The chemical problem at this site on a bacterial ferredoxin, an electron carrier, is that a binder has to cover an exposed tryptophan and its nonpolar neighbors while also accommodating amides, acids and glycine-rich loops. The binder here was a nanobody, numbered sequentially along its chain, as was the target. All structures and changes in binding below were predicted by computation, and none was measured.

The target sequence: MTQITYVEASGQSTTVDLPDGWNLMQGAIANGVEGILGECGGSCACATCHCYVDEARLGDLPPASEAELDMLENVAAERRATSRLACQLKASPALAGLILNLPAIQE

The starting nanobody: QVQLVESGGGSVQAGGSLRLSCAASGNLSNWRIMGWFRQGPGKEREGVASIDIRGGYTYYTDSVKGRFTISQDNAKNTIYLQMNSLKPEDTAMYFCAGFARDPSGSNPRPATFYWGRGTQVTVSS

Predicted complex (target, then binder):
Amino acid sequence: MTQITYVEASGQSTTVDLPDGWNLMQGAIANGVEGILGECGGSCACATCHCYVDEARLGDLPPASEAELDMLENVAAERRATSRLACQLKASPALAGLILNLPAIQE
Amino acid sequence: QVQLVESGGGSVQAGGSLRLSCAASGNLSNWRIMGWFRQGPGKEREGVASIDIRGGYTYYTDSVKGRFTISQDNAKNTIYLQMNSLKPEDTAMYFCAGFARDPSGSNPRPATFYWGRGTQVTVSS
Repeated sequence: MTQITYVEASGQSTTVDLPDGWNLMQGAIANGVEGILGECGGSCACATCHCYVDEARLGDLPPASEAELDMLENVAAERRATSRLACQLKASPALAGLILNLPAIQE
Repeated sequence: QVQLVESGGGSVQAGGSLRLSCAASGNLSNWRIMGWFRQGPGKEREGVASIDIRGGYTYYTDSVKGRFTISQDNAKNTIYLQMNSLKPEDTAMYFCAGFARDPSGSNPRPATFYWGRGTQVTVSS
């Protein structure tokens, strides 16, 4: 199990224990976290799971694929150096304690 | 009391099929995402398939795509894993698991992750 924290634009925080190998969008959907819509079911065919990763943790993440980078061009909120798609991040020990800050808009 | 009870495991020849069932206690409306994990001999437990109970979206690990199908029957509070074209490397203990919310509905977060007891699947060559 890997602990992930979701921080909504409102400031509401939700901490979830995810089984390793599940993606971080699944944790948000399971808990009704505002700011992740998950319309594509994690296929990286939409940009509705956009999140901002804590800058200090960027080195813990796998590199974004070309498909993820292309999809990040289409996010509704401001794209930042910390922008990732939550469906492309899988729970693992390397991500323990990761904080995802969610934008106010996804469309 | 939250419980997950798997059934449908057994022995089958390579190329055969099995269907696993997982009965969830309580109301399935309190479950958000459910799925199957497996643990082979000497291996770590890995995710196999999952389903978003409300949205119907399904997720599969690459090694089972096109062979396994996860589904749900809300009337029976049950999810299924249809396993076709089975291979010896699919031999494992299969666990049902998922996130469920407080059945009272007054405190929807955080959802809790629950594990089943497991059911053995053995595929002989």

At the outset, the binder's Ile33, Phe37, Phe99 and Phe113 gathered around target Trp22. Its CDR2 reached target Gln26 and the loop at Glu39 and Gly41, while Arg109 in CDR3 formed a salt bridge with target Glu8. Each step made swaps in the binder and was compared with the parent sequence, meaning the best design up to that point.

Following the first swap, methionine in place of Ile33 in CDR1, the complex was predicted to be more stable. Both side chains lay against target Trp22, Gln26, Ile29 and Ala30, so new partners did not explain the gain. Flexible, unbranched methionine may simply have fitted that surface more comfortably. It was carried forward.

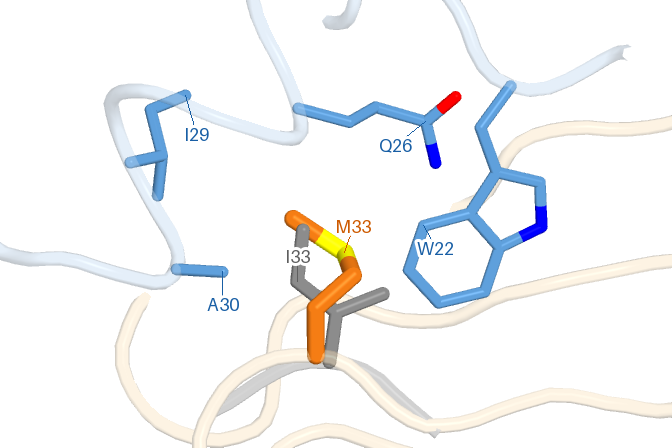
Methionine in place of Ile33 beside target Trp22, Gln26, Ile29 and Ala30, with the old side chain gray, the new one orange and target residues blue. Here and below, any dashes link polar atoms that lie close in one sampled model; the discussion ignores those that don't recur across predictions.

In terms of predicted binding, lysine in place of Tyr57, tryptophan in place of Tyr59 and valine in place of Phe113 were together a large setback. The CDR2 tyrosines had covered target Met25, Gln26, Glu39 and Gly41, and Phe113 in CDR3 had touched target Met1, Pro19 and Trp22. The variant could not be placed reliably, and with three aromatic contacts altered, no single swap could be blamed.

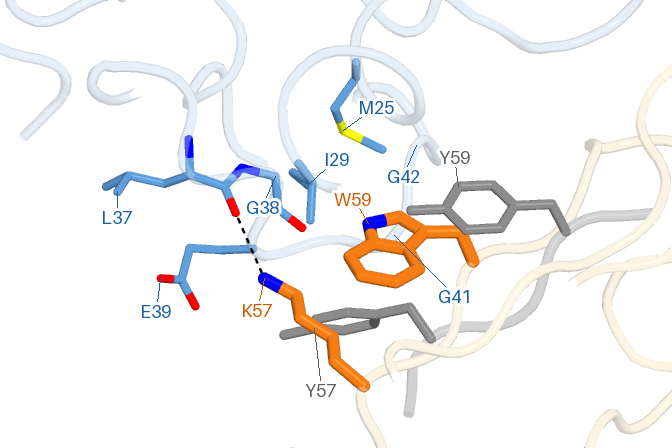
Tryptophan in place of Tyr59 and lysine in place of Tyr57, near target Met25, Glu39 and Gly41.

When phenylalanine in place of Tyr57, tyrosine in place of Phe99 and lysine in place of Pro110 were introduced, the computed verdict was improvement. Phe57 stayed against target Glu39 and Gly41, without the hydrogen bond to the Glu39 backbone. Tyr99 kept target Trp22 and Ala30 and traded its other packing for a hydrogen bond to the Asp17 backbone. Lys110 bonded to the backbone of target Thr15, which proline had only grazed.

These new bonds may have outweighed the losses, which included Met33's contact with target Ala30 and Arg109's packing on target Thr14 and bond to the Asn31 backbone. The credit could not be divided, and all three swaps entered the parent sequence.

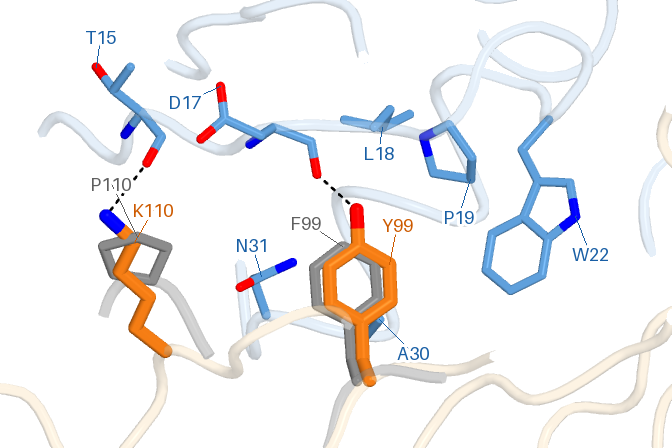
Tyrosine in place of Phe99 and lysine in place of Pro110, with target Thr15, Asp17, Trp22 and Ala30.

The variant with aspartate in place of Pro103 was set against the parent sequence, and its modelled binding was about the same. Neither residue at this CDR3 position made lasting contact with the target, so the added charge presumably had little to act on. Proline stayed.

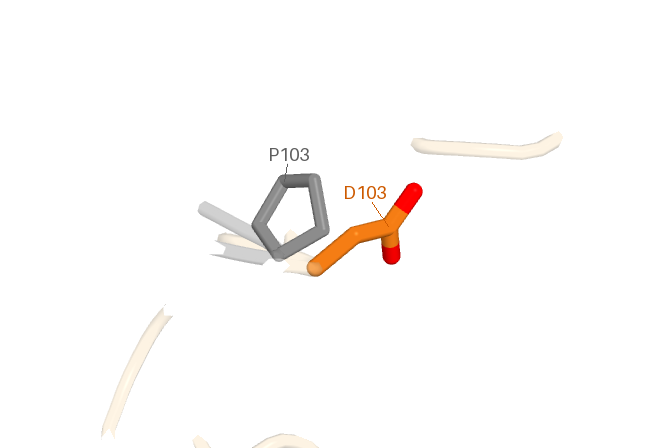
Aspartate in place of Pro103, with no target residue near enough to draw.

The next step, tyrosine in place of Lys110 with leucine in place of Ala111, registered as a severe regression in predicted binding. Lys110 had bonded to the backbone of target Thr15, and Ala111 had used its own backbone to bond to target Asn31. No dependable pose emerged. Added bulk may have disturbed this close approach of CDR3, and both swaps were dropped.

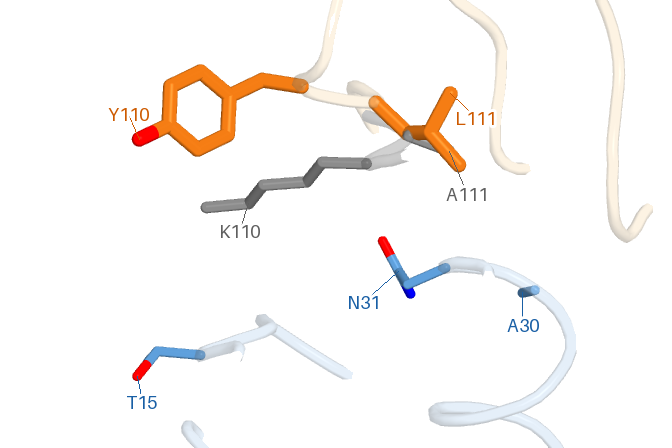
Leucine in place of Ala111 and tyrosine in place of Lys110, near target Thr15, Ala30 and Asn31.

Evaluating glycine in place of Ser50 gave far poorer predicted binding. This CDR2 serine had rested against target Trp22 and hydrogen-bonded to Gln26, and without it the pose was uncertain. Glycine offers no hydroxyl and loosens the backbone, either of which could have mattered.

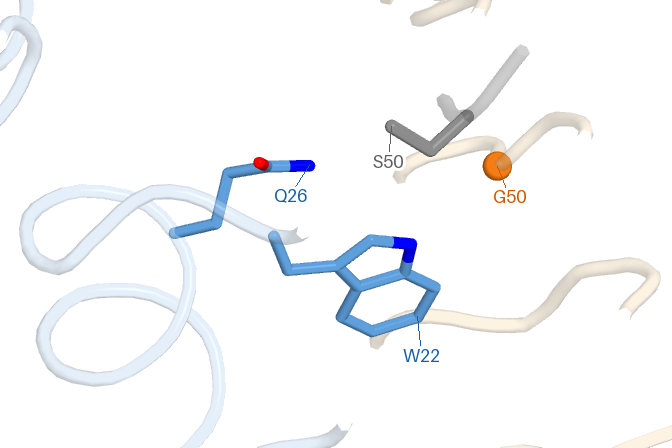
Glycine in place of Ser50, beside target Trp22 and Gln26.

With asparagine in place of Met33, the complex was predicted to be much less stable. Methionine had lain against target Trp22, Gln26 and Ile29, whereas the variant found no convincing placement. A short polar amide probably suited this largely greasy patch less than either methionine or isoleucine did.

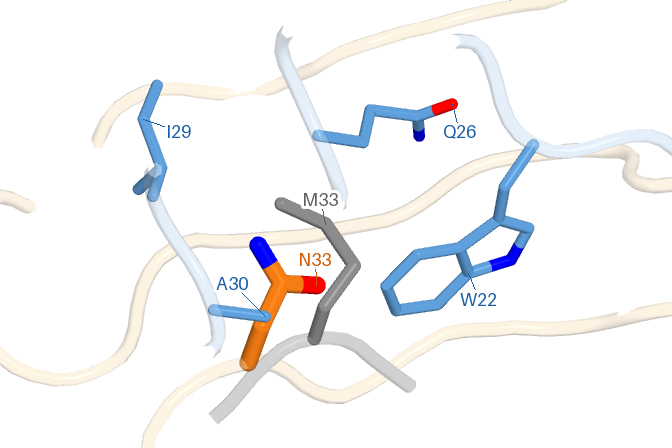
Asparagine in place of Met33, facing target Trp22, Gln26, Ile29 and Ala30.

For predicted binding, leucine in place of Phe57 was a step backward. The ring had lain against target Glu39 and Gly41, while leucine only brushed Gly38. Met33 regained target Ala30, but that apparently did not make up for the lost loop contact, so phenylalanine remained.

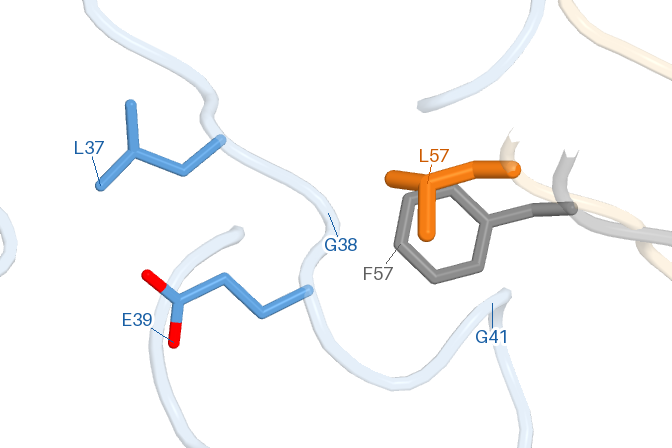
Leucine in place of Phe57, by target Gly38, Glu39 and Gly41.

Once glutamine in place of Gly35 and serine in place of Phe113 were introduced, the computed verdict was heavy impairment. Gly35 in CDR1 had just reached target Trp22, and Phe113 had covered target Met1, Pro19 and Trp22. The variant lacked a trustworthy pose. Crowding by glutamine, loss of the ring, or both could have been responsible.

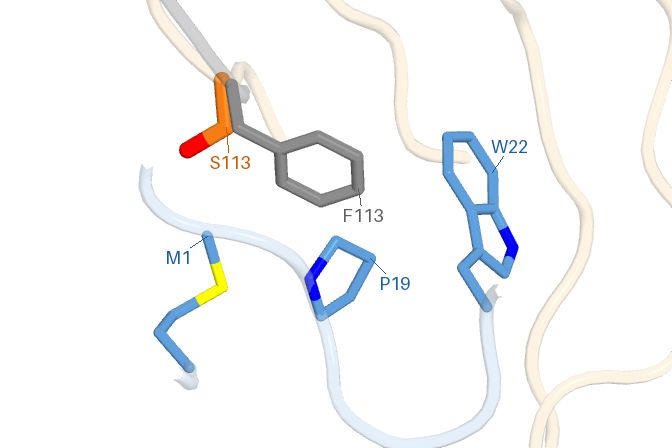
Serine in place of Phe113, laid onto the parent's pose near target Met1, Pro19 and Trp22.

A variant with glutamate in place of Met33, proline in place of Phe57 and tryptophan in place of Phe113 proved far inferior to the parent sequence in modelled binding. The old residues had touched the target's helix, its Glu39 loop and its Pro19 patch, respectively, and the new ones could not be located with confidence. Charge on a nonpolar surface, a constrained CDR2 and a larger ring were all possible causes.

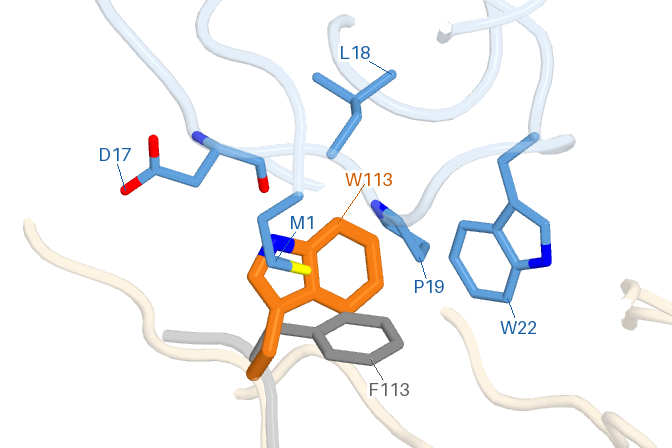
Tryptophan in place of Phe113, laid onto the parent's pose near target Met1, Pro19 and Trp22.

Glutamate in place of Ala111 came out as a regression in predicted binding. Alanine's backbone hydrogen bond to target Asn31 gave way to simple packing on that residue. Met33 picked up target Ala30 and Tyr99 picked up target Asn31, yet the design ranked lower, hinting that the bond was worth more than the extra touching. Alanine was retained.

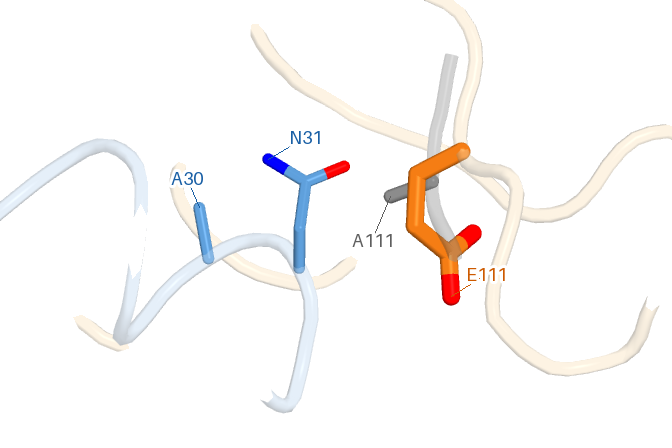
Glutamate in place of Ala111, next to target Ala30 and Asn31.

Tyrosine in place of Arg32 together with arginine in place of Tyr99 was predicted to give much weaker binding. Arg32 in CDR1 had leaned on target Ala30, and Tyr99 had combined packing on target Trp22 and Ala30 with its bond to the Asp17 backbone. No reliable complex was obtained, and this step could not separate the two effects.

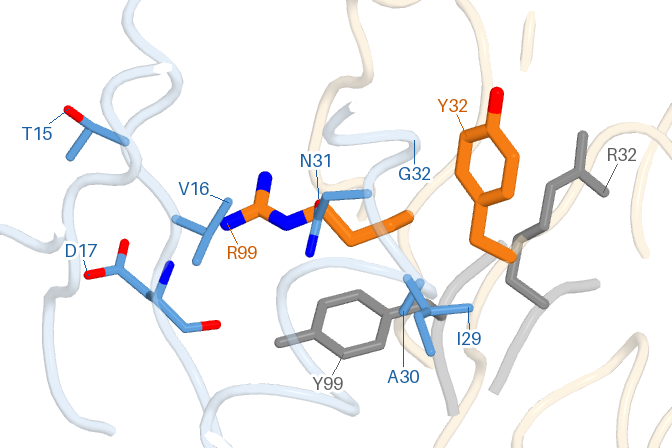
Arginine in place of Tyr99 and tyrosine in place of Arg32, near target Asp17, Ile29 and Ala30.

Following glycine in place of Ser50 and tyrosine in place of Phe113, the modelled complex was far less stable. Both old residues had touched target Trp22, and the new arrangement was unresolved. The glycine swap had already caused a large drop by itself, so this said little about tyrosine at 113.

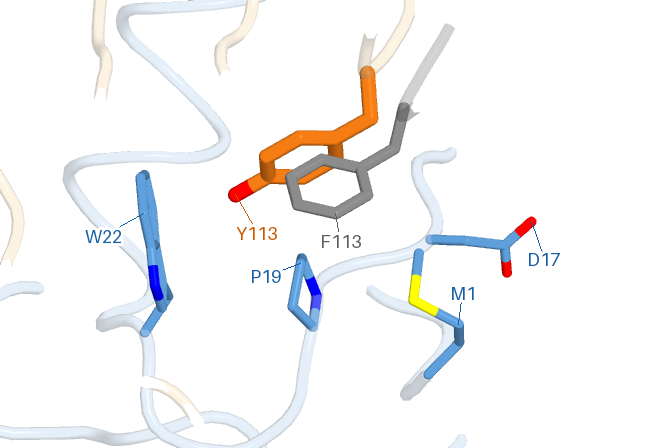
Tyrosine in place of Phe113, with target Met1, Asp17, Pro19 and Trp22.

As far as predicted binding went, tyrosine in place of Asp52 was a major loss. The CDR2 aspartate had scarcely reached target Ile29. Tyrosine packed against it and Arg32 gained a bond to the backbone of target Ala30, but Met33 lost its own contact with Ile29. The ring may have competed with methionine, although the contacts hardly explained so large a drop.

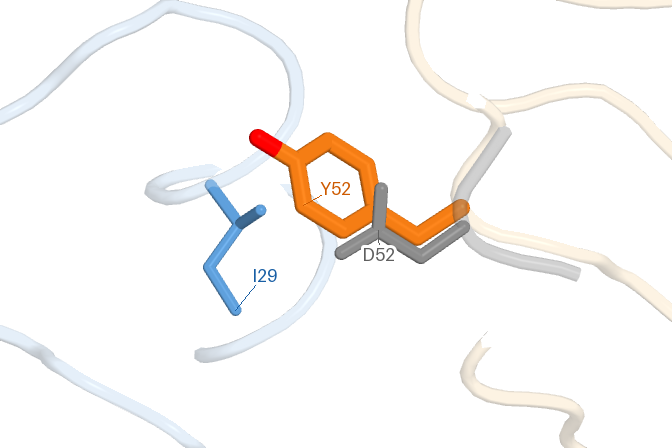
Tyrosine in place of Asp52, beside target Ile29.

When serine in place of Gly55 and arginine in place of Ala100 were introduced, the prediction was for improved binding. Neither position, in CDR2 and CDR3 respectively, touched the target steadily before or after, though Tyr99 gained packing on target Pro19. The effect may have been indirect, through loop shape or attraction to an acidic target, and could not be assigned to either swap. Both joined the parent sequence.

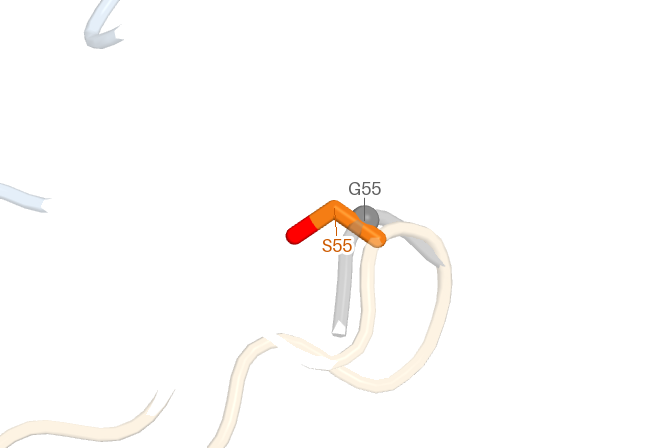
Serine in place of Gly55, with no target residue near enough to draw.

Set against this new parent sequence, the variant with methionine in place of Arg109 and histidine in place of Ala111 had greatly inferior computed binding. Arginine had made the salt bridge to target Glu8 and hydrogen bonds to Thr14 and the Gly32 backbone, while methionine held no steady contact. Histidine only skimmed target Ala30 and Asn31, without alanine's backbone bond, and Lys110 lost its bond to target Thr15. New packing by Met33 and Phe57 apparently could not replace this polar network.

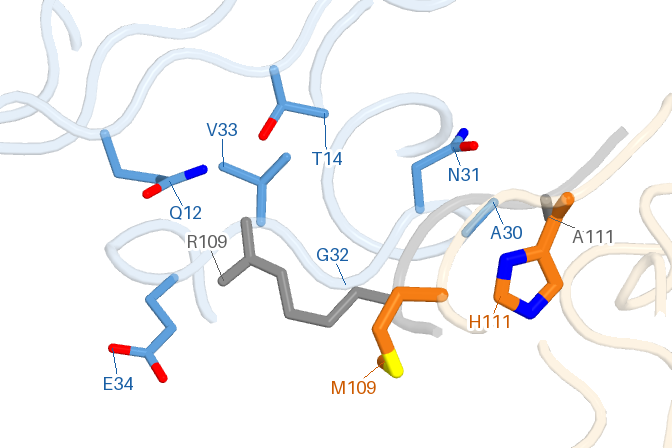
Methionine in place of Arg109 and histidine in place of Ala111, near target Thr14, Ala30, Asn31 and Gly32.

Tryptophan in place of Phe113, this time alone, went down as a steep regression in predicted binding. Phenylalanine had fitted against target Met1, Pro19 and Trp22, but the variant had no credible pose. Tryptophan is aromatic too, so its size or shape was the likely difficulty.

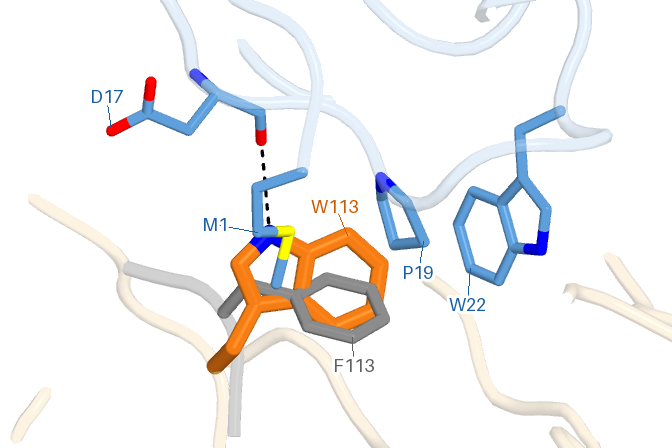
Tryptophan in place of Phe113, by target Met1, Asp17, Pro19 and Trp22.

Modelling arginine in place of Tyr99 by itself suggested far poorer binding. Tyrosine had packed on target Pro19, Trp22 and Ala30 and bonded to the Asp17 backbone, and with arginine the placement became unreliable. Both phenylalanine and tyrosine had been accommodated here, so this patch probably preferred a neutral ring to a flexible cation.

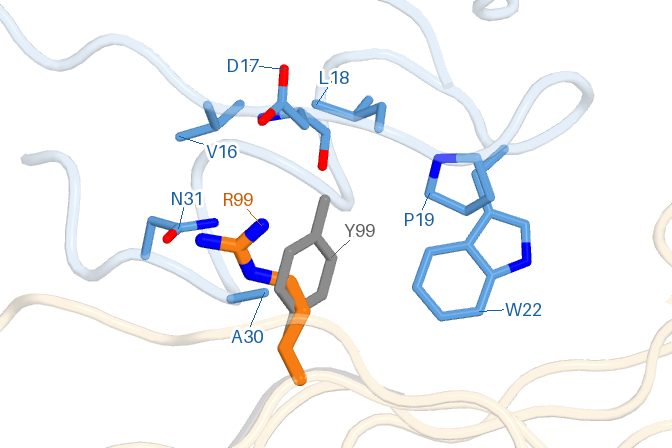
Arginine in place of Tyr99, laid onto the parent's pose near target Asp17, Pro19, Trp22 and Ala30.

With isoleucine in place of Phe57, the complex was predicted to be about equally stable. Isoleucine lost target Gly41 but kept Glu39, which leucine had not. A ring thus seemed dispensable provided the side chain still reached Glu39. The parent sequence was left unchanged.

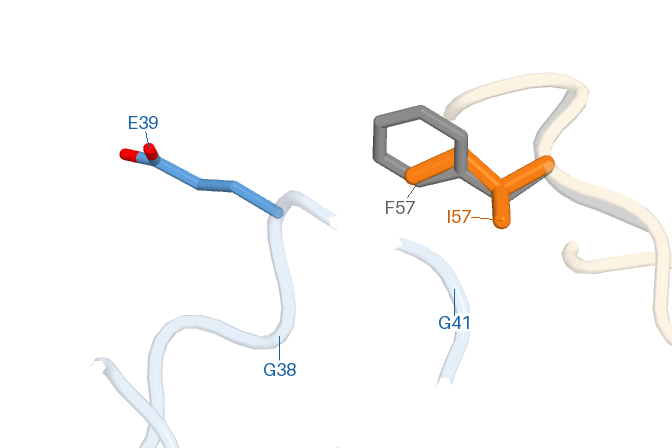
Isoleucine in place of Phe57, near target Gly38, Glu39 and Gly41.

The best design overall carried Met33, Ser55, Phe57, Tyr99, Arg100 and Lys110. Its predicted binding was far better than that of the starting nanobody, though confidence in the modelled interface was only moderate.

The final sequence: QVQLVESGGGSVQAGGSLRLSCAASGNLSNWRMMGWFRQGPGKEREGVASIDIRSGFTYYTDSVKGRFTISQDNAKNTIYLQMNSLKPEDTAMYFCAGYRRDPSGSNPRKATFYWGRGTQVTVSS

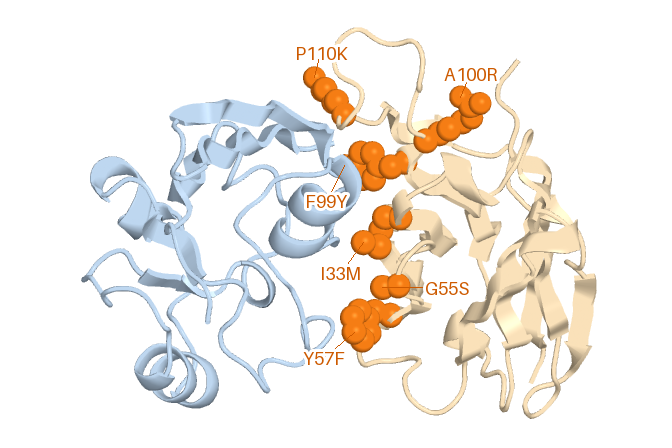
The whole final complex, with the target pale blue, the binder pale orange and side chains that differ from the start as orange spheres.

What the predictions favored for this target was a closely fitted, mostly nonpolar cover over its Pro19, Trp22 and adjoining helix. On the binder, that meant methionine at 33, a neutral ring at 99 and phenylalanine at 113, supported by framework Phe37 and Trp115. In CDR2, they favored Ser50 for its bond to target Gln26, and phenylalanine or isoleucine at 57 against target Glu39, with Tyr59 packing alongside. The polar edge was held by Arg109, Lys110 and a small Ala111, although the swaps at 109 and 110 were only tested in combination.

The predictions argued against asparagine at 33, glycine at 50, tyrosine at 52, leucine at 57, arginine at 99, glutamate at 111 and tryptophan at 113, each of which did worse on its own. Extra packing was no guarantee of a predicted gain when it came at the cost of an existing hydrogen bond or contact.